Interviewer: The target is the flagellar secretion chaperone FliS from Gammaproteobacteria.

Its sequence is: MNYASALNQYKSVGLQTGIVDATPHHLIAKLLEGALDRLASAKGAINRNEIARKGELLSSVIAIVDGMRASLDYQRGGEIAANLGSLYDYIERRLVEAGVSSDTAVLDEVSALLKEVKAGWESVPAEARSMQS

The starting minibinder is: MSESERESLRELVGKLGNPDTVEKISGNPEALEALKEVVEKLESGDPDDDKEIEEAVERFKRALS

In silico complex, binder last:
Amino acid sequence: MNYASALNQYKSVGLQTGIVDATPHHLIAKLLEGALDRLASAKGAINRNEIARKGELLSSVIAIVDGMRASLDYQRGGEIAANLGSLYDYIERRLVEAGVSSDTAVLDEVSALLKEVKAGWESVPAEARSMQS
Amino acid sequence: MSESERESLRELVGKLGNPDTVEKISGNPEALEALKEVVEKLESGDPDDDKEIEEAVERFKRALS
Repeated sequence: MNYASALNQYKSVGLQTGIVDATPHHLIAKLLEGALDRLASAKGAINRNEIARKGELLSSVIAIVDGMRASLDYQRGGEIAANLGSLYDYIERRLVEAGVSSDTAVLDEVSALLKEVKAGWESVPAEARSMQS
Repeated sequence: MSESERESLRELVGKLGNPDTVEKISGNPEALEALKEVVEKLESGDPDDDKEIEEAVERFKRALS
């Protein structure tokens, strides 16, 4: 293996994947990843009985999900956008409930839902493969 | 949520929710810049940035409204 060639490839990739050049698709994927990380941290805060930290973490996830809801295009998306909006509304309500109850099972439910949203978000290459050419 | 419902959700987001959202953000430079700020704050990992994340999300939402 040629170390110099491998190192140059790493340098080139890093420069091209910086946030300055990030597409909206990439940014939303990182937003969803960040929300999932914060949900995991909120479970940890609950387990350590860190009530204030739990609230701060859940509040930020709620804000992120509301941002996703605001990004929907109801005129173009129709029923599809309405269904996604209802899902985001449900997630927000469950997170508010978890903030009151500290029920980590609710956080597990929301994490599973957001993982599916993220997987669907990242499925564009699979959709391209399924198109007739 | 069942496995079948999970697969349906992934297809829903990937086929229709994803393209519409990308186009909406791409057409709005203020929303794009606010979204970059949210991601930057999330990646810093500083717990004291929670308010800044929420404020950046609010700017994102306002730009899209």

Designer: Every structure and binding effect we discuss is inferred by computation, not measured.

Interviewer: The first candidate makes two replacements in the binder, V22M and L64K. What happens?

Designer: Predicted binding is much weaker, so the starting design stays. In helix 1, Met22 keeps valine's contacts with target His25 and Trp121 and adds Pro24, but nearby binder Asn18 loses its hydrogen bonds to His25 and Trp121. In helix 3, Lys64 only grazes target Ser71, where leucine rests. Either replacement could be responsible.

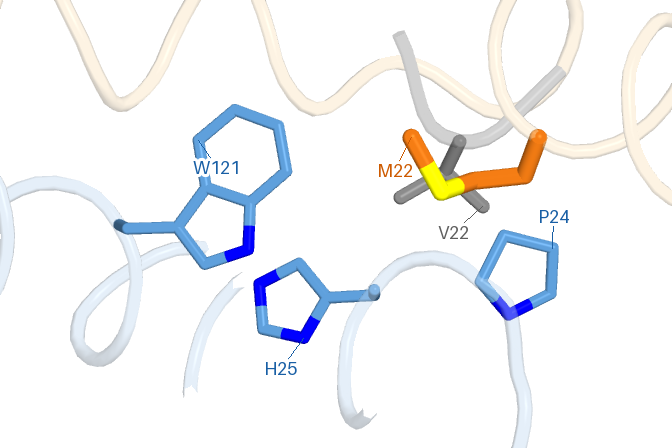
V22M beside target Pro24, His25 and Trp121, with the old side chain gray, the new one orange and target residues blue. Here and below, any dashes link polar atoms that lie close in one sampled model; the text goes by what most predictions agree on, which may be fewer bonds.

Interviewer: What about G17N with D50E?

Designer: This pair is expected to enhance affinity greatly, and both carry forward. Asn17 in helix 1 lies against target Leu84, which glycine hardly reaches. In helix 3, the longer Glu50 keeps aspartate's salt bridges to target Arg38 and Arg53, adds hydrogen bonds to Ser60, and no longer holds its charge close to Glu56. This candidate cannot separate the two contributions.

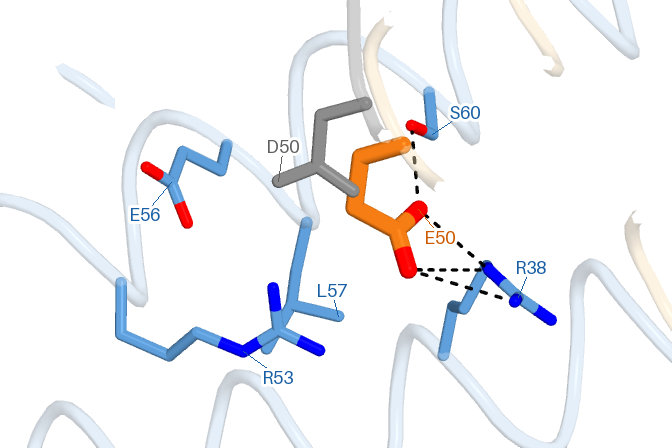
D50E among target Arg38, Arg53, Glu56 and Ser60.

Interviewer: How do T21L, V22M and E23K fare, all in helix 1?

Designer: They are predicted to be very harmful, and are dropped. Leucine lacks the hydroxyl with which binder Thr21 bonds to the backbone of target Ser71. Reversing the charge of binder Glu23 removes its salt bridge to target Arg76. Met22 touches the same residues as valine, so the lost polar links are a plausible cause, though methionine is not cleared.

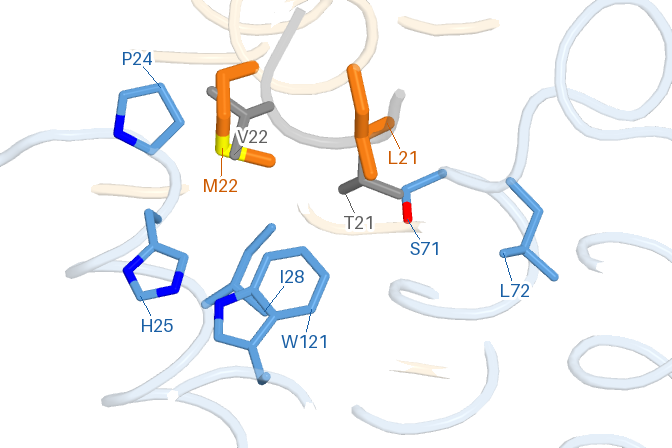
V22M and T21L near target Pro24, His25, Ser71 and Trp121.

Interviewer: And K36Y, E43Y and V57K?

Designer: They are expected to reduce affinity sharply, and none is kept. The binder cannot be placed reliably, so I can only describe what is at risk. In helix 2, Lys36 bonds to the backbone of target Val20 and Glu43 pairs with target Lys30, a salt bridge tyrosine cannot make. In helix 3, a charge replaces the nonpolar Val57 facing target Ala63.

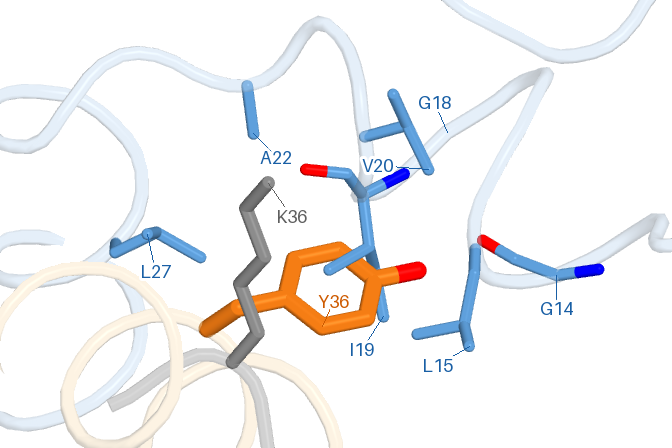
K36Y laid onto the earlier design's pose, near target Ile19, Val20 and Leu27.

Interviewer: What does N18Y do alone?

Designer: Predicted binding is weaker, so it is not adopted here. Asn18 in helix 1 hydrogen-bonds to target His25 and the backbone of Trp121, and also rests against that tryptophan. Tyrosine only leans on His25, which seems too little to repay two lost hydrogen bonds.

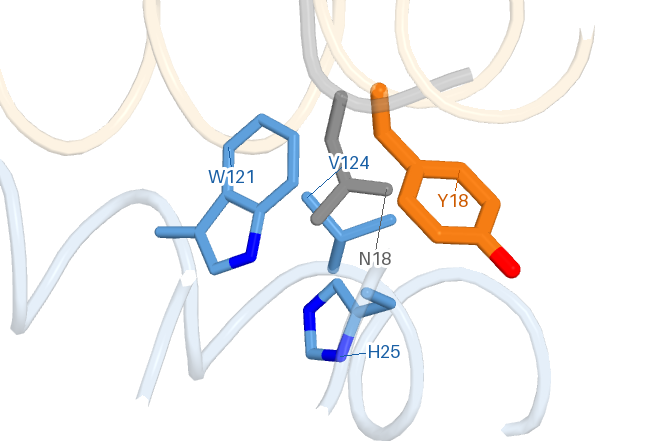
N18Y with target His25, Trp121 and Val124.

Interviewer: What if N18Y comes with L12M and D20L?

Designer: That combination is predicted to be helpful and becomes the best design so far. Tyr18 now nestles against target His25, Trp121 and Val124. Along the same helix, Met12 extends leucine's contact with target Ile80 to Asn83 and Leu84, while Leu20 trades a salt bridge with target Arg76 for packing against it. Broader nonpolar contact may explain the gain. Since tyrosine alone is unfavorable, its effect may depend on its neighbors, or they may simply outweigh it.

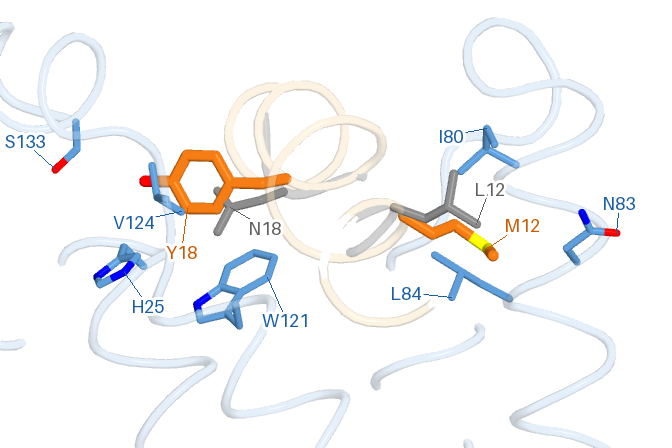
N18Y and L12M with target His25, Ile80, Asn83, Leu84, Trp121 and Val124.

Interviewer: In helix 3, what comes of E50D and E54Q?

Designer: Predicted binding is about the same, and neither is retained. Asp50 keeps both salt bridges to target Arg38 and Arg53 and the bonds to Ser60, although its charge sits near Glu56. Gln54 loses glutamate's hydrogen bond to target Ser59 but covers the same patch. Glutamate's extra length at binder position 50 looks unnecessary here.

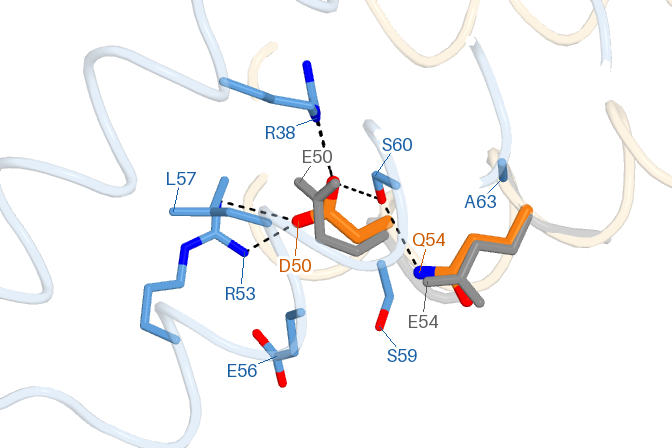
E50D and E54Q facing target Arg38, Arg53, Glu56, Ser59 and Ser60.

Interviewer: How about Y18L, K24W and V57M?

Designer: Much weaker binding is predicted, so the best design so far stands. Leu18 gives up tyrosine's contacts with target His25, Trp121 and Val124. Trp24 in helix 1 touches target Ser71 but loses lysine's hydrogen bonds to the backbone of Ala70 and Leu72. Met57 reaches beyond target Ala63 to Leu31, Ile64 and Gly67, yet any benefit from that is apparently overwhelmed.

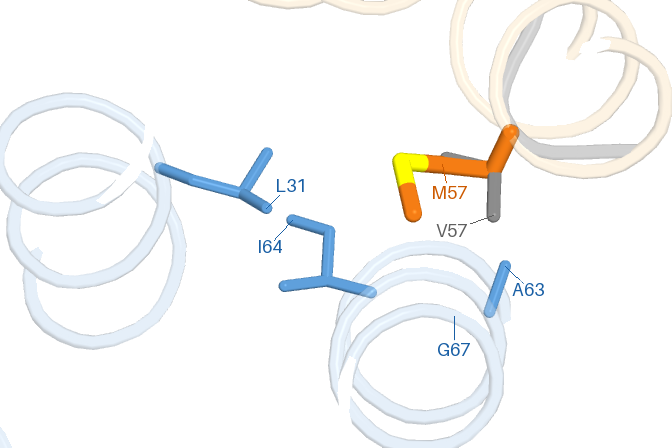
V57M among target Leu31, Ala63, Ile64 and Gly67.

Interviewer: N17G and Y18N restore two starting residues. With what result?

Designer: They are expected to reduce affinity, so binder Asn17 and Tyr18 remain. Asn18 recovers its hydrogen bonds to target His25 and Trp121 but misses Val124, and Gly17 has almost no contact with target Leu84. Together with the tolerance for aspartate at binder position 50, this hints that Asn17 matters in the earlier large gain, though nothing isolates it.

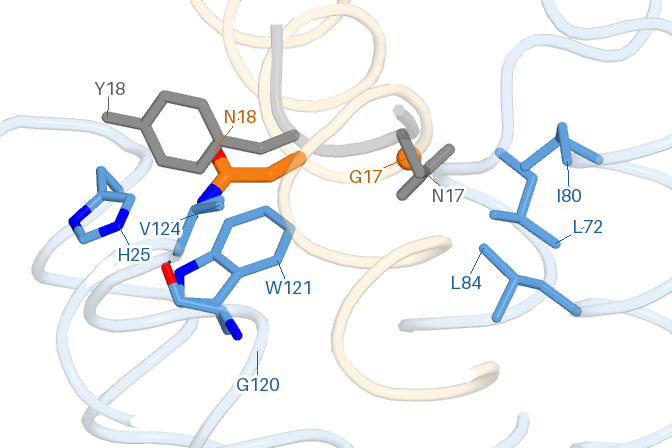
Y18N and N17G near target His25, Leu84, Trp121 and Val124.

Interviewer: What is the prediction for S26R, E54F and K61I?

Designer: They are predicted to be harmless, with no gain to carry forward. Arg26 in helix 1 makes fuller contact than serine with target Pro24. In helix 3, Phe54 sheds the hydrogen bonds to target Ser59 and Ser60, and Ile61 the salt bridge to target Asp66, but both still lie against the target. Those polar links may be worth little, as is common where water competes for them.

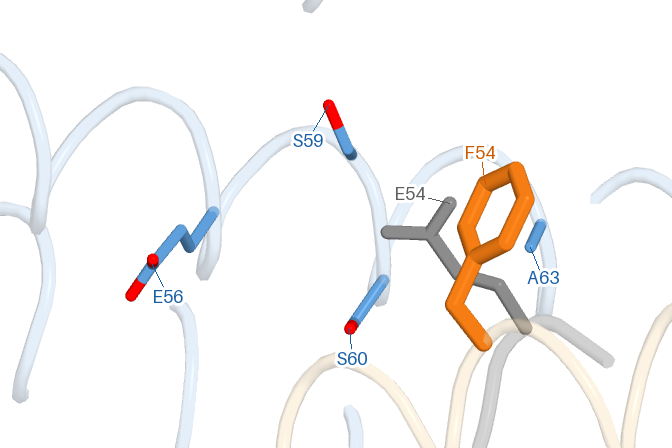
E54F beside target Glu56, Ser59, Ser60 and Ala63.

Interviewer: And for V39I, E50G and V57L?

Designer: Expected affinity hardly changes, and these are set aside. Gly50 loses the salt bridges to target Arg38 and Arg53 and makes only a backbone hydrogen bond with Glu56. Meanwhile Ile39 in helix 2 adds target Leu31, and Leu57 adds target Ile64. Either the extra packing compensates, or those salt bridges contribute less than their appearance suggests.

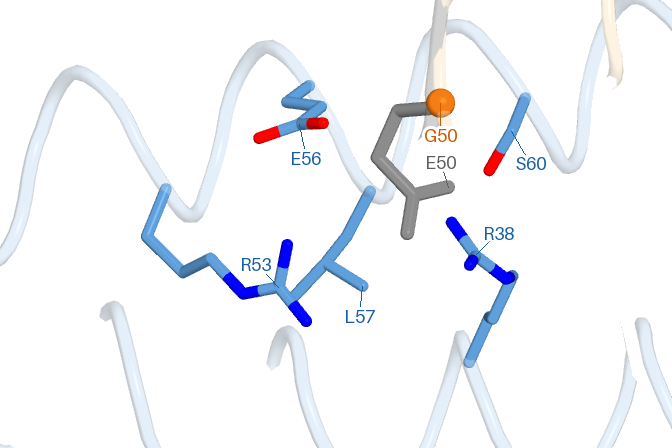
E50G with target Arg38, Arg53, Glu56 and Ser60.

Interviewer: Where do Y18F and V39K lead?

Designer: To weaker predicted binding, so both are discarded. Phe18 keeps the ring contacts with target His25, Trp121 and Val124 and adds Gln132, but has no hydroxyl. Lys39 touches target Leu27 and Lys30 as valine does, which puts a positive charge beside a nonpolar residue and another lysine. That mismatch or the missing hydroxyl could account for the loss.

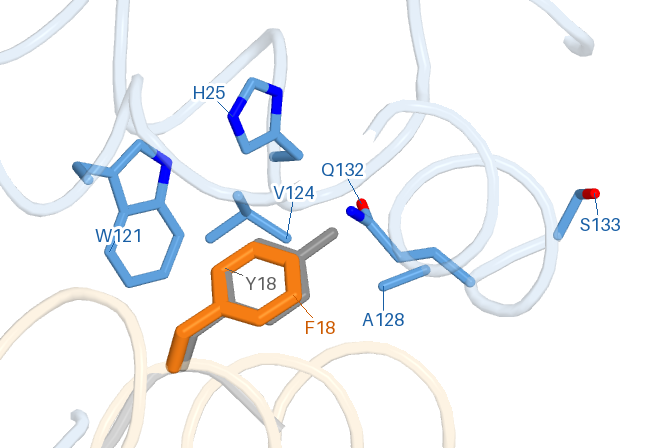
Y18F near target His25, Trp121, Val124 and Gln132.

Interviewer: What does L16Y do?

Designer: Predicted binding is stronger, making this the best design so far. Tyr16 in helix 1 sits against target Ile80 just as leucine does, so its own contacts don't explain the gain. The ring may cover that residue better, or act indirectly: binder Tyr18 gains a hydrogen bond to target His25, and binder Leu32 now meets target Pro24.

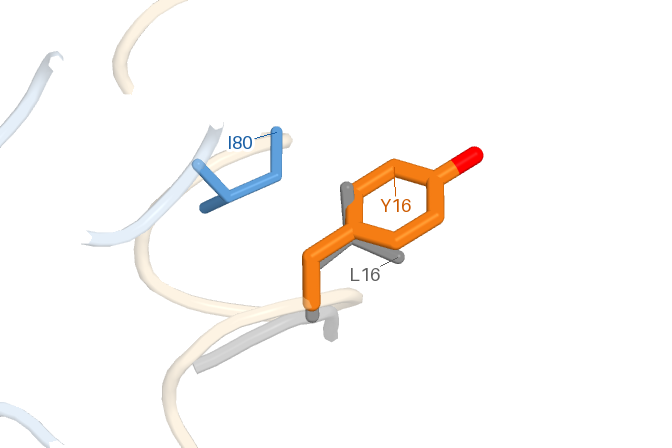
L16Y next to target Ile80.

Interviewer: How does V38I compare, in helix 2?

Designer: It is predicted to be neutral, so valine stays. Both side chains touch target Leu31, and isoleucine's extra carbon finds no new partner. Binder Leu35 loses its own contact with Leu31, so the packing seems merely redistributed.

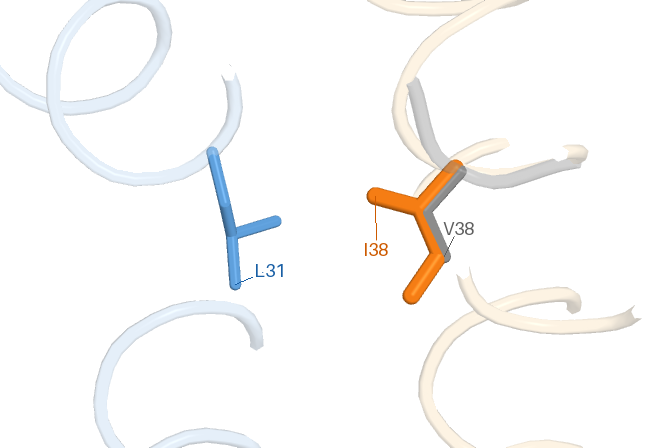
V38I next to target Leu31.

Interviewer: What about E54A?

Designer: This replacement is predicted to be harmless, though it is not kept. Alanine loses the hydrogen bonds to target Ser59 and Ser60 and only brushes Ala63. As with the glutamine and phenylalanine candidates, that suggests binder position 54 contributes little.

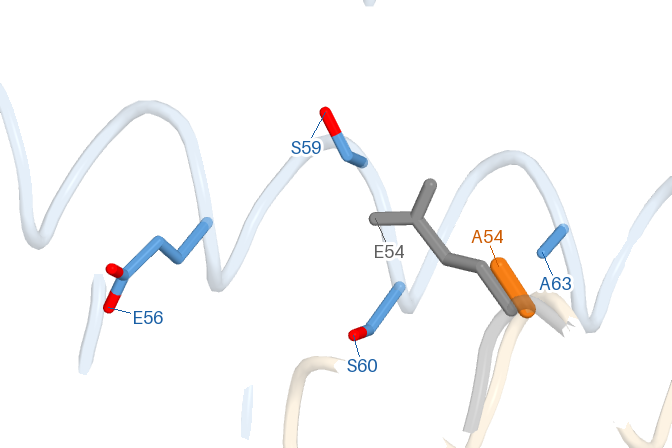
E54A facing target Ser59, Ser60 and Ala63.

Interviewer: And V57A?

Designer: Predicted binding is essentially unchanged, and valine remains. Ala57 in helix 3 still meets target Ala63, so a methyl group appears sufficient. Binder Glu54 loses its hydrogen bonds here too, again without evident cost.

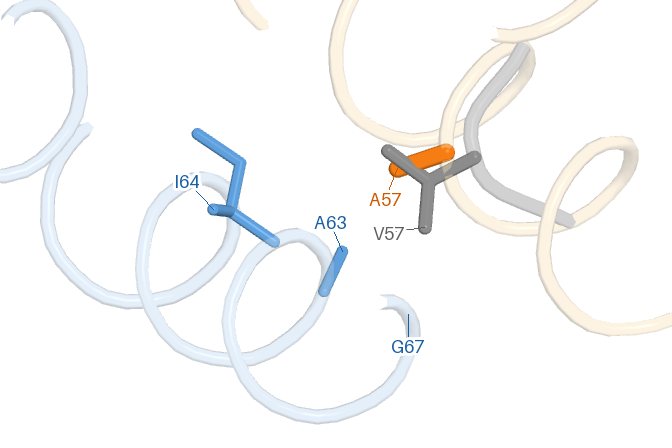
V57A near target Ala63, Ile64 and Gly67.

Interviewer: Which design is best overall?

Designer: The one carrying L12M, L16Y, G17N, N18Y, D20L and D50E. Its predicted binding is much stronger than the starting design's, and its interface is modelled with confidence.

Its sequence is: MSESERESLREMVGKYNYPLTVEKISGNPEALEALKEVVEKLESGDPDDEKEIEEAVERFKRALS

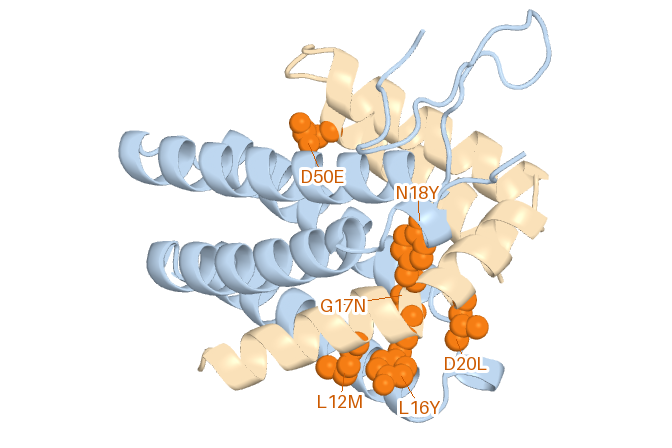
The final complex, with the target pale blue, the binder pale orange and side chains that differ from the start as orange spheres.

Interviewer: So what does this target want from a binder?

Designer: The predictions favor broad packing from helix 1. Binder Met12, Tyr16 and Asn17 cover target Ile80 and Leu84, with Tyr16 the only gain shown in isolation. Binder Tyr18 fits against target His25, Trp121 and Val124 when accompanied by Met12 and Leu20. The predictions also favor keeping polar Thr21, Glu23 and Lys24, which bond to the target backbone around Ser71 and to Arg76, although that evidence comes from combined replacements.

On helix 2, they favor keeping nonpolar side chains at positions 38 and 39 against target Leu27 and Leu31, and possibly Glu43 opposite target Lys30. Helix 3 is more forgiving: position 54 accepts varied side chains, position 50 either acid or, with added packing elsewhere, glycine, and position 57 alanine, valine or leucine.

The replacements to avoid are lysine at the nonpolar binder positions 39, 57 and 64, methionine at 22 and leucine at 18. Each appears only in candidates with weaker predicted binding, though always alongside other changes.